# Lecture Notes: Designing a Minibinder Against a Bacterial Histidine Kinase Domain

The target is a histidine kinase domain-containing protein from *Streptomyces klenkii*.

Target sequence: MLARLRGVERRIAEAASLFRESLAGIDDAEPGRELHATLVADCRAFAERTGILARCVGVTPVPELDAERRRALVAVAREALLNVEKHARAGSVVVSLASLDGGVSMAVADDGLGLAGDPDPAWSSGRGLLAARERLERLGGTLSVVSDEDGGLTVRAWLP

Starting binder sequence: SESEENKEEIQKLLEFIKKFLLDNGISEDTAEKIVKNAADQVKENGLEDSEEGIFYLFYFKRGIAIFIESMQ

Co-folded model of the target and the binder:
Amino acid sequence: MLARLRGVERRIAEAASLFRESLAGIDDAEPGRELHATLVADCRAFAERTGILARCVGVTPVPELDAERRRALVAVAREALLNVEKHARAGSVVVSLASLDGGVSMAVADDGLGLAGDPDPAWSSGRGLLAARERLERLGGTLSVVSDEDGGLTVRAWLP
Amino acid sequence: SESEENKEEIQKLLEFIKKFLLDNGISEDTAEKIVKNAADQVKENGLEDSEEGIFYLFYFKRGIAIFIESMQ
């Protein structure tokens, strides 16, 4: 009994420590500029074309990625932005970058109706996002889609 | 002036972002680095006294919240 409880407590403490270590390593990373600059340009073009406010923010610096990894994240962002335009009924979207969990995290979050307000499931199952997810997974990454009834939809991508 | 009011609001937002990070268990040192990163991006884009700077920081806090919530 006691050994199992100590084991669980140790794992929780280890997870919290790993999170703080990911953030604490921000200073040691050589900042990459190409991914952020590409997403800033994409957000600007999206906003000009659609009238939806769009911003890319770098919460932490992220390392420079090779072209394949950078293209994989850009593909996710572009597919997520297209889905915002087509389905979200959003006034704004944020593309957020951070170095987390030993890799690069990107999130695309809108202030629209989310899945609970959108009766069409194509938003989360569109072929563009499916292809982008498969590309991330081949590189060891992940993609998820999260919705909140009080907010919009968030597409989360991560690459090691 | 509107410029002075915007500067004050930007400073308040940076302080709010720091408090948000600390309240969510981020260390003082890391929170300061993230806030400095936000302030540097506002400065690099010439937004230190503008409504655009205020909106940028609102999005920045929103971007942080996405990642903080995913860790809880």

The structures and binding effects described in these notes all come from computed predictions; none was measured in the laboratory.

## 1. Glu15→Ala, Tyr59→Phe, Phe67→Tyr

Note: Glu15→Ala, Tyr59→Phe and Phe67→Tyr, made together on the starting design, are expected to strengthen the complex with the target. All three were carried forward.

Binder residue 15, in helix 1, had no steady contact before or after. In helix 3, Tyr59 had packed on target Arg55, Ser92 and Val94; Phe59 kept these and added target Leu53 and Ala54. Residue 67 exchanged a broad set of contacts for a smaller one: target Val59, Thr60 and Ala98. The whole pose shifted, so contacts changed elsewhere too, including a new salt bridge from binder Glu51 to target Arg11. Losing a polar hydroxyl at 59 may suit this largely nonpolar patch, but the three changes cannot be separated.

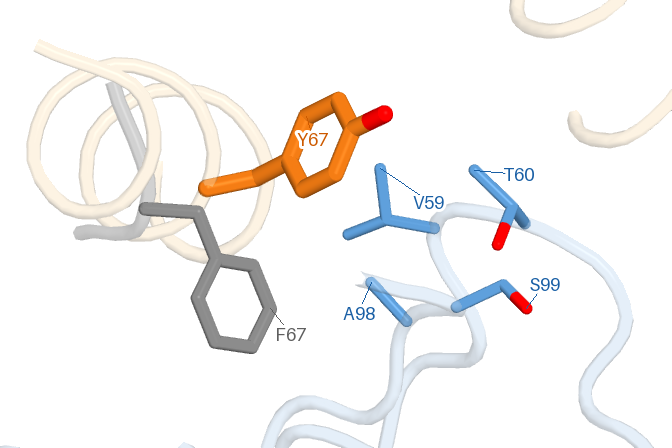
Phe67→Tyr near target Val59, Thr60, Ala98 and Ser99, with the old side chain in gray, the new one in orange and the target's residues in blue. Dashes in these pictures mark polar contacts in a single prediction; the description keeps to bonds found in a majority of the models.

## 2. Asn37→Tyr, Arg62→Ser, Gly63→Phe

Let's talk about Asn37→Tyr, Arg62→Ser and Gly63→Phe. Together they are predicted to hurt binding to the target badly, and the running best was kept.

In the running best, the side chain of Asn37 hydrogen-bonded to the target backbone at Gly58 and Val59. Arg62 did three jobs: a hydrogen bond to target Ser92, packing on target Val94, and a side-chain hydrogen bond to the backbone of target Ala109. Gly63 lay close to the target with little real contact. The variant's binding position could not be predicted with confidence, so no new contacts can be read. Serine is much shorter than arginine and probably could not cover all three jobs, though the other two changes may share the blame.

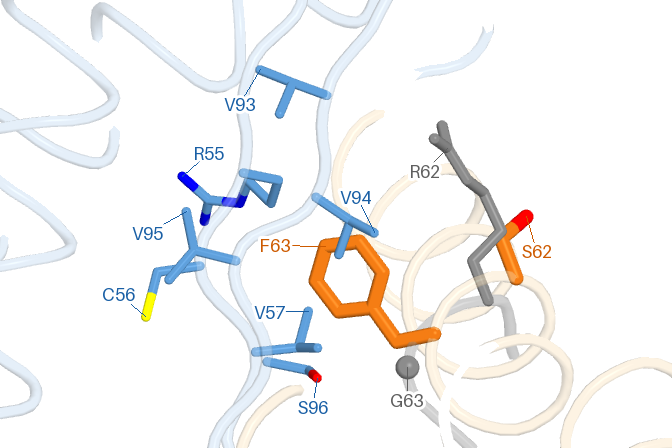
Arg62→Ser and Gly63→Phe, with target residues including Arg55, Val57, Val94 and Ser96.

## 3. Asn6→Tyr, Phe55→Tyr, Phe59→Lys

Predicted affinity class for Asn6→Tyr, Phe55→Tyr and Phe59→Lys: severely compromised. None of the three was kept.

Asn6, in helix 1, had only grazed target Arg4. The two helix 3 positions mattered more. Phe55 packed on target Val8, Glu9, Ile12 and Leu53, while Phe59 packed on target Leu53, Ala54, Arg55, Ser92 and Val94. The prediction gave no trustworthy placement for the variant. A likely contributor is the lysine, which would bring a positive charge to a patch that includes target Arg55, also positive.

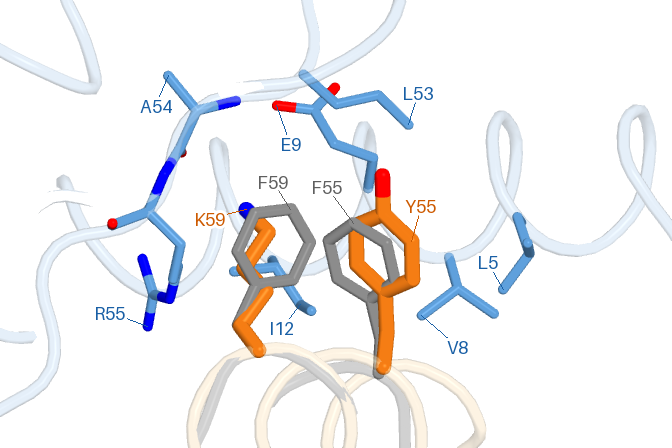
Phe59→Lys and Phe55→Tyr, with target residues including Val8, Ile12, Leu53 and Arg55.

## 4. Asn45→Asp, Phe59→Tyr, Tyr67→Pro

Of the two, the running best and the Asn45→Asp, Phe59→Tyr, Tyr67→Pro variant, the better binder of the target is predicted to be the running best, by a wide margin. It therefore remained the reference.

Asn45 had packed on target Phe19, Phe59 on the patch around target Leu53 and Val94, and Tyr67 on target Val59, Thr60 and Ala98. How the variant would sit on the target was left unresolved. Proline fits poorly inside a helix, so Tyr67→Pro may have disturbed helix 3 itself. Tyrosine at 59 had been present in the starting design, but its effect here cannot be isolated.

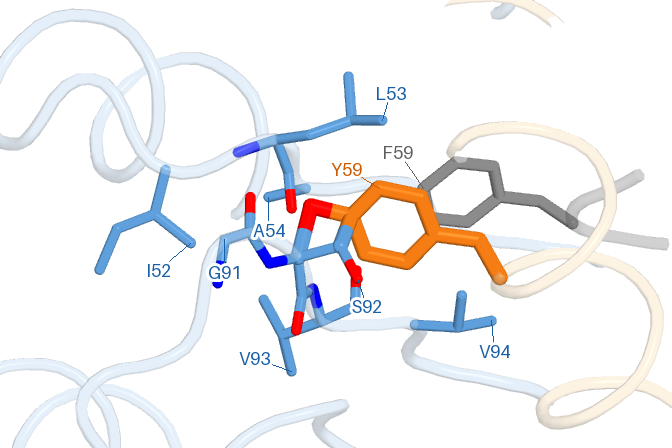
Phe59→Tyr, with target residues including Leu53, Ala54, Ser92 and Val94.

## 5. Asn6→Asp, Phe60→Tyr, Gly63→Thr

Note: Asn6→Asp, Phe60→Tyr and Gly63→Thr are expected to weaken the complex with the target by a large amount. The running best did not change.

Asn6 had at most a light touch on target Arg4. Phe60 packed on target Val57 and Val59, and Gly63 sat near those valines and target Ser96. The model found no binding arrangement it could support. Tyrosine would add a polar hydroxyl where Phe60 met two valines, which may be unfavorable; threonine's extra bulk at 63 is an equally open possibility.

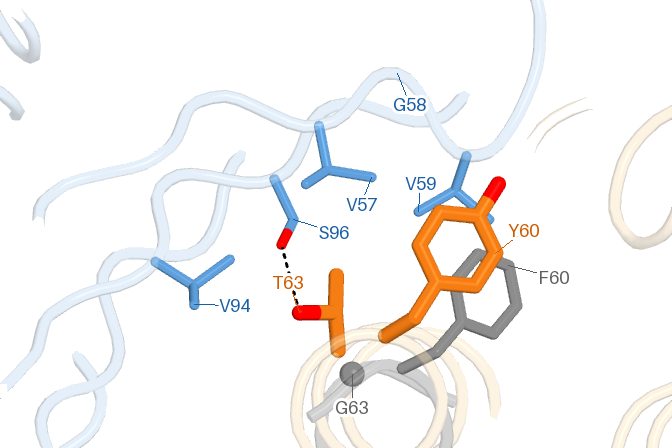
Phe60→Tyr and Gly63→Thr, with target Val57, Gly58, Val59, Val94 and Ser96.

## 6. Lys33→Glu, Phe55→Glu

Let's talk about Lys33→Glu and Phe55→Glu. Together they are predicted to help binding to the target greatly, and both joined the running best.

Residue 33, in helix 2, had no steady contact with either side chain. Residue 55 changed its role entirely. Phe55 had packed on target Val8, Glu9, Ile12 and Leu53; Glu55 instead formed a salt bridge with target Arg55. Binder Glu52 gained a salt bridge to the same arginine. In exchange, binder Leu47 no longer packed on target Phe19, and binder Glu51 lost its salt bridge to target Arg11. The attraction between opposite charges at target Arg55 plausibly explains much of the gain, although Lys33→Glu was not tested separately.

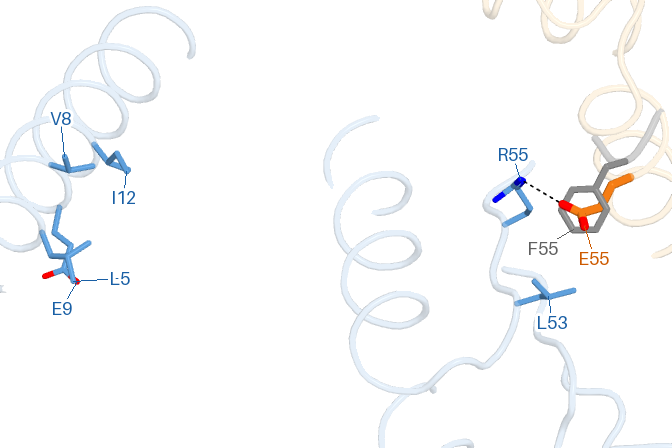
Phe55→Glu, with target residues including Val8, Ile12, Leu53 and Arg55.

## 7. Glu52→Asp, Arg62→Ala, Ser70→Glu

Predicted affinity class for Glu52→Asp, Arg62→Ala and Ser70→Glu: compromised. The running best was retained.

Here the pose was clear enough to read, though shifted. Asp52 gave up the salt bridge to target Arg55 and hydrogen-bonded to target Ser22. Ala62 lost both of arginine's hydrogen bonds and only brushed target Leu2 and Val94. Glu70 did gain contacts, packing on target Leu100 and Arg156 and hydrogen-bonding to target Ser105. Those gains evidently did not make up the difference; alanine's small, nonpolar side chain cannot replace arginine's hydrogen bonds, which is a probable part of the loss.

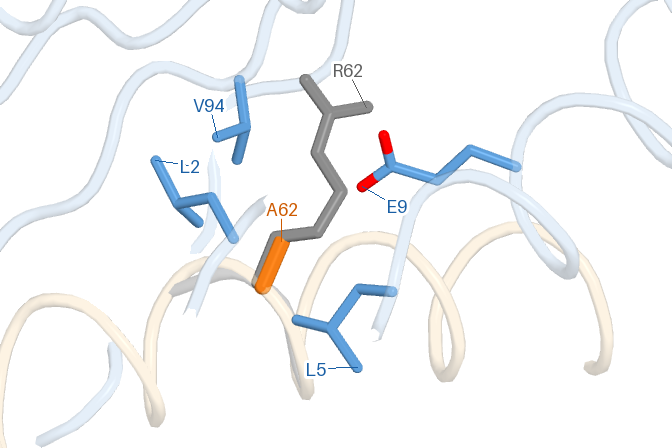
Arg62→Ala, with target Leu2, Leu5, Glu9 and Val94.

## 8. Glu55→Tyr, Tyr67→Pro, Ser70→Ala

Of the two, the running best and the Glu55→Tyr, Tyr67→Pro, Ser70→Ala variant, the better binder of the target is predicted to be the running best, and the gap is large. None of the changes was carried forward.

Glu55 had held its salt bridge to target Arg55, Tyr67 had packed on target Val59, Thr60 and Ala98, and Ser70 had made slight contact with target Leu100 and Arg156. No dependable complex emerged for the variant. Tyrosine at 55 lacks the negative charge that paired with target Arg55, a reasonable suspect alongside the proline in helix 3.

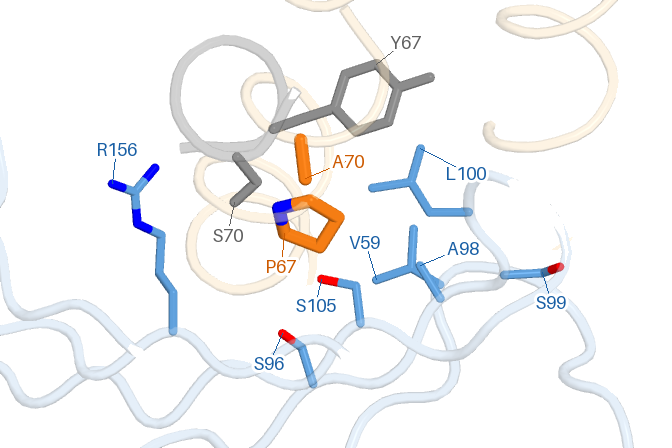
Tyr67→Pro and Ser70→Ala, with target residues including Val59, Ala98, Leu100 and Arg156.

## 9. Glu52→Lys, Glu55→Phe, Arg62→Pro

Note: Glu52→Lys, Glu55→Phe and Arg62→Pro are expected to weaken the complex with the target severely. The running best stood.

All three positions lie in helix 3, and all three had polar partners. Glu52 and Glu55 both formed salt bridges with target Arg55; Arg62 bonded to target Ser92 and to the backbone of target Ala109, while packing on target Val94. The variant's pose was too uncertain to interpret. Lys52 would probably repel target Arg55 rather than attract it, but the design does not show how much each change cost.

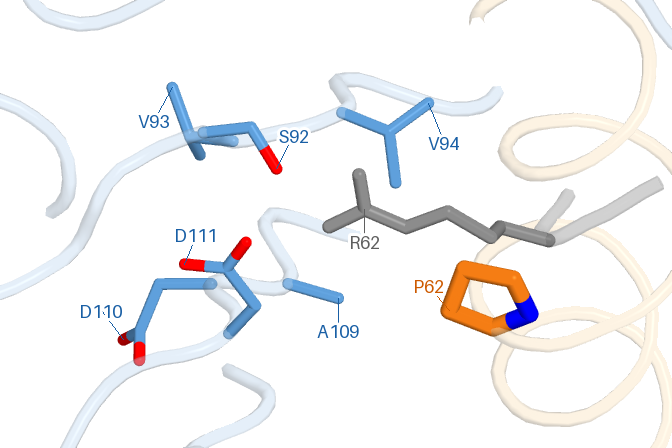
Arg62→Pro, with target residues including Ser92, Val94, Ala109 and Asp111.

## 10. Asp29→Glu, Arg62→Lys, Ser70→Leu

Let's talk about Asp29→Glu, Arg62→Lys and Ser70→Leu. The set is predicted to hurt binding to the target, and the running best was left alone.

Residue 29 touched nothing steadily before or after. Lys62 kept the hydrogen bond to target Ser92 but lost the packing on target Val94 and the bond to the backbone of target Ala109. Leu70 packed more firmly than serine on target Leu100 and Arg156. Elsewhere, binder Ile64 gained packing on target Val59, while binder Glu44 came near target Glu30, which has the same charge. Lysine has fewer hydrogen-bonding groups than arginine, which may be why it only partly filled the role.

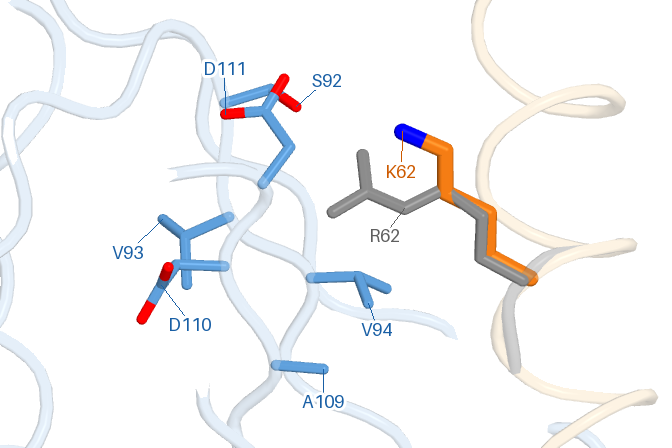
Arg62→Lys, with target residues including Ser92, Val94, Ala109 and Asp111.

## 11. Glu55→Leu, Arg62→Gln, Ile66→Val

Predicted affinity class for Glu55→Leu, Arg62→Gln and Ile66→Val: heavily compromised. The running best carried on unchanged.

The changes replaced Glu55 and its salt bridge to target Arg55, Arg62 and its contacts with target Ser92, Val94 and Ala109, and Ile66, which packed on target Ala107. The variant was not given a reliable position on the target. Leucine and glutamine are both uncharged, so the likely cost lies in lost polar and charged contacts; Ile66→Val is a milder substitution, but its share is unknown.

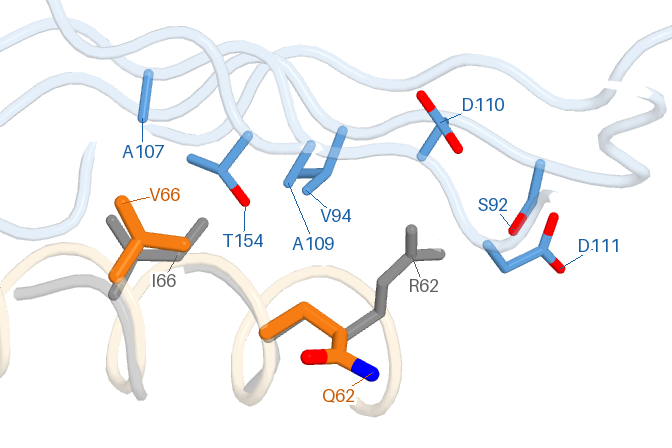
Arg62→Gln and Ile66→Val, with target residues including Ser92, Val94, Ala107 and Ala109.

## 12. Gln41→Glu, Phe59→Lys, Arg62→Lys

Of the two, the running best and the Gln41→Glu, Phe59→Lys, Arg62→Lys variant, the better binder of the target is predicted to be the running best, again by a wide margin. It kept its place.

Gln41, in helix 2, used its side chain to hydrogen-bond to the backbone of target Gly58. Phe59 packed on target Leu53, Arg55, Ser92, Val93 and Val94, and Arg62 held its usual partners. The prediction did not settle on a credible complex. As in design 3, Lys59 would put a positive charge near target Arg55, which is one plausible source of trouble among three.

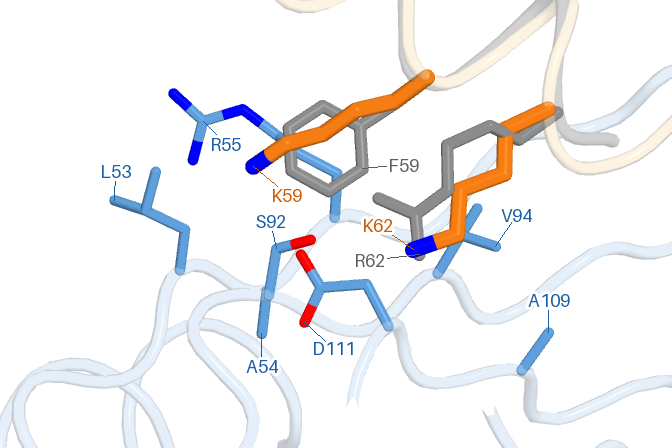
Phe59→Lys and Arg62→Lys, with target residues including Leu53, Arg55, Ser92 and Ala109.

## 13. Glu52→Gln, Glu55→Gly, Phe59→Thr

Note: Glu52→Gln, Glu55→Gly and Phe59→Thr are expected to weaken the complex with the target markedly. No change was adopted.

Glu52 and Glu55 had both paired with target Arg55, and Phe59 had packed on the same arginine as well as target Leu53, Ser92, Val93 and Val94. The variant's contacts could not be established. With both glutamates gone, nothing at these positions could balance the charge of target Arg55, and that probably mattered; the much smaller threonine may have added to the loss.

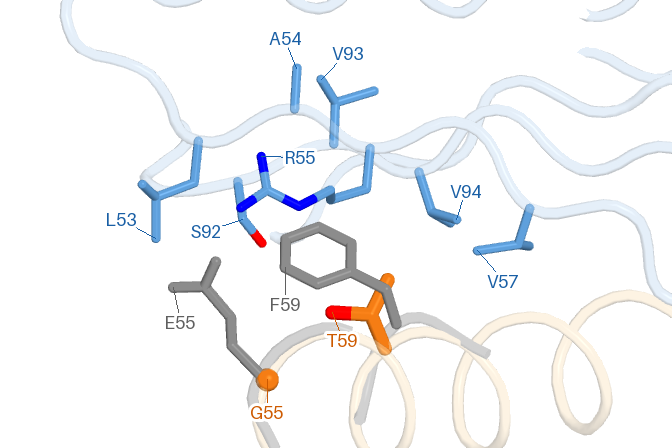
Phe59→Thr and Glu55→Gly, with target residues including Leu53, Arg55, Ser92 and Val94.

## 14. Asp40→Lys, Phe60→Val

Let's talk about Asp40→Lys and Phe60→Val. Together they are predicted to make little difference to binding to the target, so the running best was not replaced.

Asp40, in helix 2, had no steady contact; Lys40 formed a salt bridge with target Glu30. Val60 still packed on target Val57 but lost target Gly58 and Val59. Binder Ile64 picked up packing on target Val59, while Asn37 lost its hydrogen bond to the backbone of that residue and Gln41 lost its bond to the backbone of target Gly58. The new charge pair may have offset the losses, a reading the pair of changes cannot confirm.

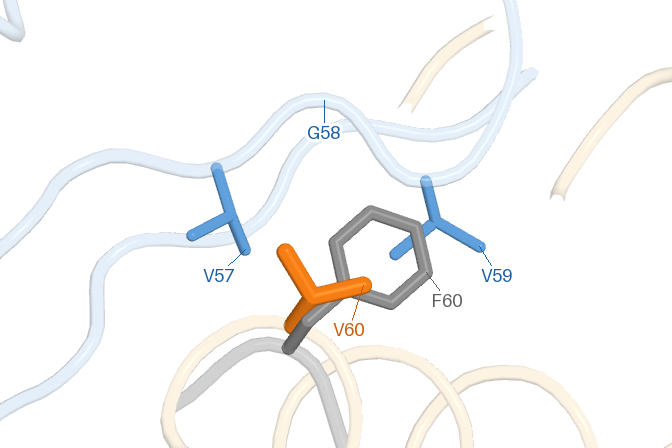
Phe60→Val, with target Val57, Gly58 and Val59.

## 15. Lys18→Leu, Asp40→Lys, Ile64→Val

Predicted affinity class for Lys18→Leu, Asp40→Lys and Ile64→Val: improved. All three entered the running best.

Lys18, in helix 1, had made no steady contact; Leu18 packed on target Glu14. Residue 40 now hydrogen-bonded to target Ser22, but through its backbone, not its new lysine side chain. Residue 64 made only light contact with target Val59 either way. Nearby in helix 1, binder Leu14 gained packing on target Phe19, and Ala15 on target Arg11 and Ile12. Exchanging a charged side chain for a nonpolar one at 18 may have favored this closer packing, though the three changes arrived together.

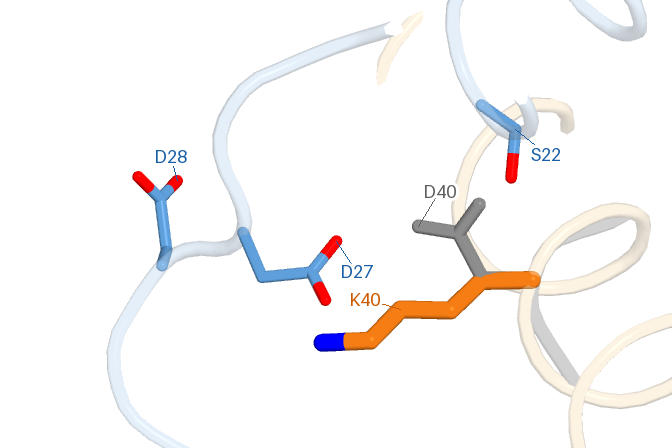
Asp40→Lys, with target Ser22, Asp27 and Asp28.

## 16. Ala15→Tyr, Phe59→Leu

Of the two, the running best and the Ala15→Tyr, Phe59→Leu variant, the better binder of the target is predicted to be the running best. Both changes were dropped.

Tyr15 kept its packing on target Ile12 but lost target Arg11. Leu59 kept target Leu53, Arg55 and Val94 but lost Ser92 and Val93. Binder Glu28 gained a salt bridge to target Arg11, yet two others disappeared: Lys36 with target Glu21, and Glu55 with target Arg55. Leucine is smaller than phenylalanine and not aromatic, which fits its narrower contact, but tyrosine at 15 may also have contributed.

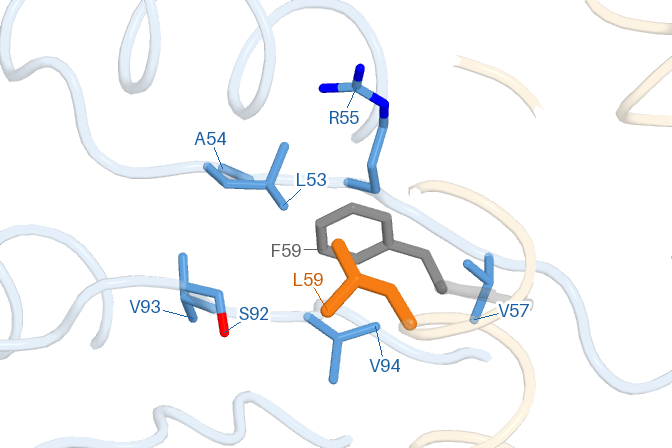
Phe59→Leu, with target residues including Leu53, Arg55, Ser92 and Val93.

## 17. Ile34→Phe, Val35→Tyr, Lys43→Met

Note: Ile34→Phe, Val35→Tyr and Lys43→Met are expected to weaken the complex with the target greatly. The running best held.

All three lie in helix 2. Phe34 kept isoleucine's packing on target Val59 and Thr60. Tyr35 moved from target Leu18 to target Ile12 and Ala15. Lys43 had packed on target Leu23 and hydrogen-bonded to its backbone; Met43 merely skimmed target Arg20. Binder Ala15 also lost its contacts with target Arg11 and Ile12. Methionine cannot supply lysine's hydrogen bond, which may explain part of this large drop, but not certainly all of it.

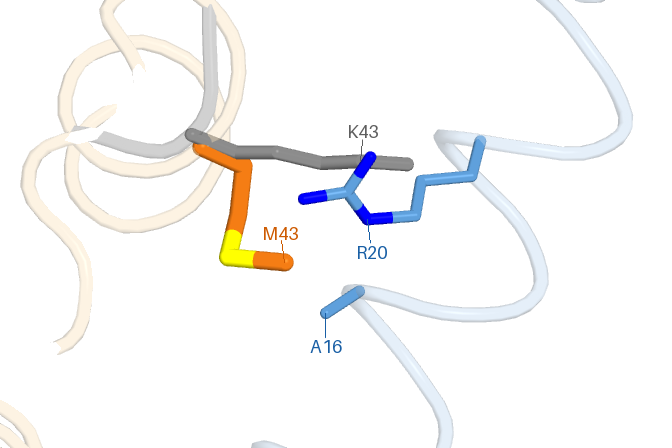
Lys43→Met, with target Ala16 and Arg20.

## 18. Asp23→Arg, Glu55→His, Phe59→Gln

Let's talk about Asp23→Arg, Glu55→His and Phe59→Gln. This set is predicted to hurt binding to the target severely, and the running best stayed in place.

Residue 23 had no steady contact before or after. His55 lost the salt bridge to target Arg55 and found no steady replacement. Gln59 kept packing on target Arg55 and Val94 but lost target Leu53, Ser92 and Val93. Binder Glu52 packed on target Arg55, while Ala15 lost that contact with target Arg11. Histidine carries no negative charge to pair with target Arg55, a likely part of the decline, alongside the loss of the aromatic ring at 59.

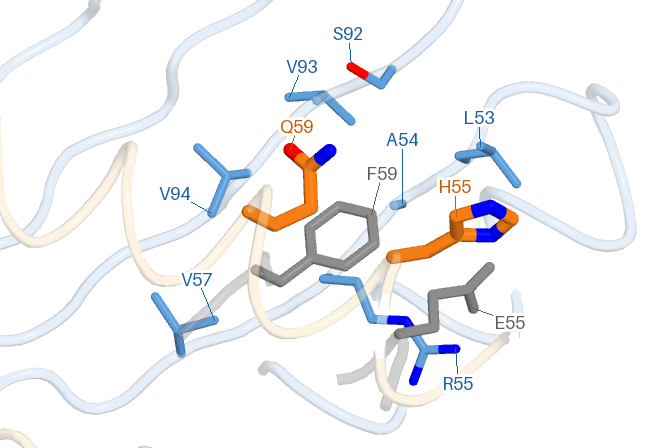
Phe59→Gln and Glu55→His, with target residues including Leu53, Arg55, Ser92 and Val94.

## The Overall Best

The overall best was design 15, predicted to bind far better than the starting design. It carries Glu15→Ala, Lys18→Leu, Lys33→Glu, Asp40→Lys, Phe55→Glu, Tyr59→Phe, Ile64→Val and Phe67→Tyr.

Final binder sequence: SESEENKEEIQKLLAFILKFLLDNGISEDTAEEIVKNAAKQVKENGLEDSEEGIEYLFFFKRGVAIYIESMQ

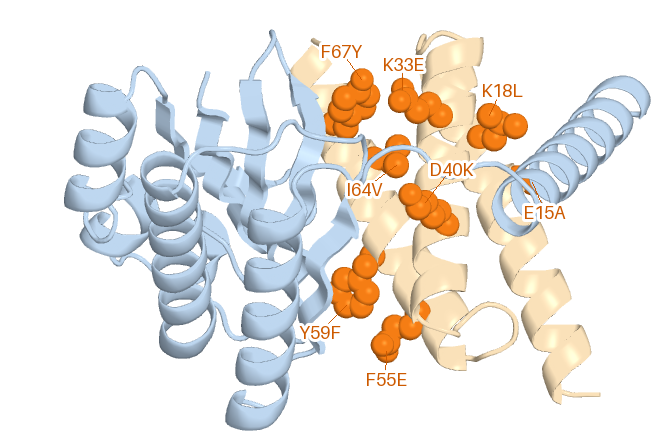
The whole final complex, with the target in pale blue, the binder in pale orange and the side chains that differ from the start shown as orange spheres.

## What This Target Wants From a Binder

The predictions favor a helix 3 that combines charge, aromatic packing and hydrogen bonding. At 55, a negative side chain facing target Arg55 is the best-supported choice: glutamate arrived with a large predicted gain, and tyrosine, phenylalanine, leucine, glycine and histidine all appeared in weaker variants. Glutamate at 52 looks worth keeping for the same reason.

At 59, the predictions favor phenylalanine against target Leu53, Arg55 and the strand around Val94. Lysine, threonine, leucine and glutamine all came with losses. At 62, keep arginine; serine, alanine, proline, lysine and glutamine all sat in weaker variants, and none was shown to keep the full set of contacts. Position 60 calls for a nonpolar side chain, with valine apparently tolerated. Position 67 suits tyrosine, and proline there is best avoided. Glycine at 63 is the safer choice.

The other two helices support this core. Helix 2 benefits from side chains that reach the target's backbone, notably Asn37, Gln41 and Lys43. In helix 1, a small residue at 15 and a nonpolar one at 18 belong to the best design.

Most of these changes were made in groups, so each lesson is a predicted preference, not an isolated effect.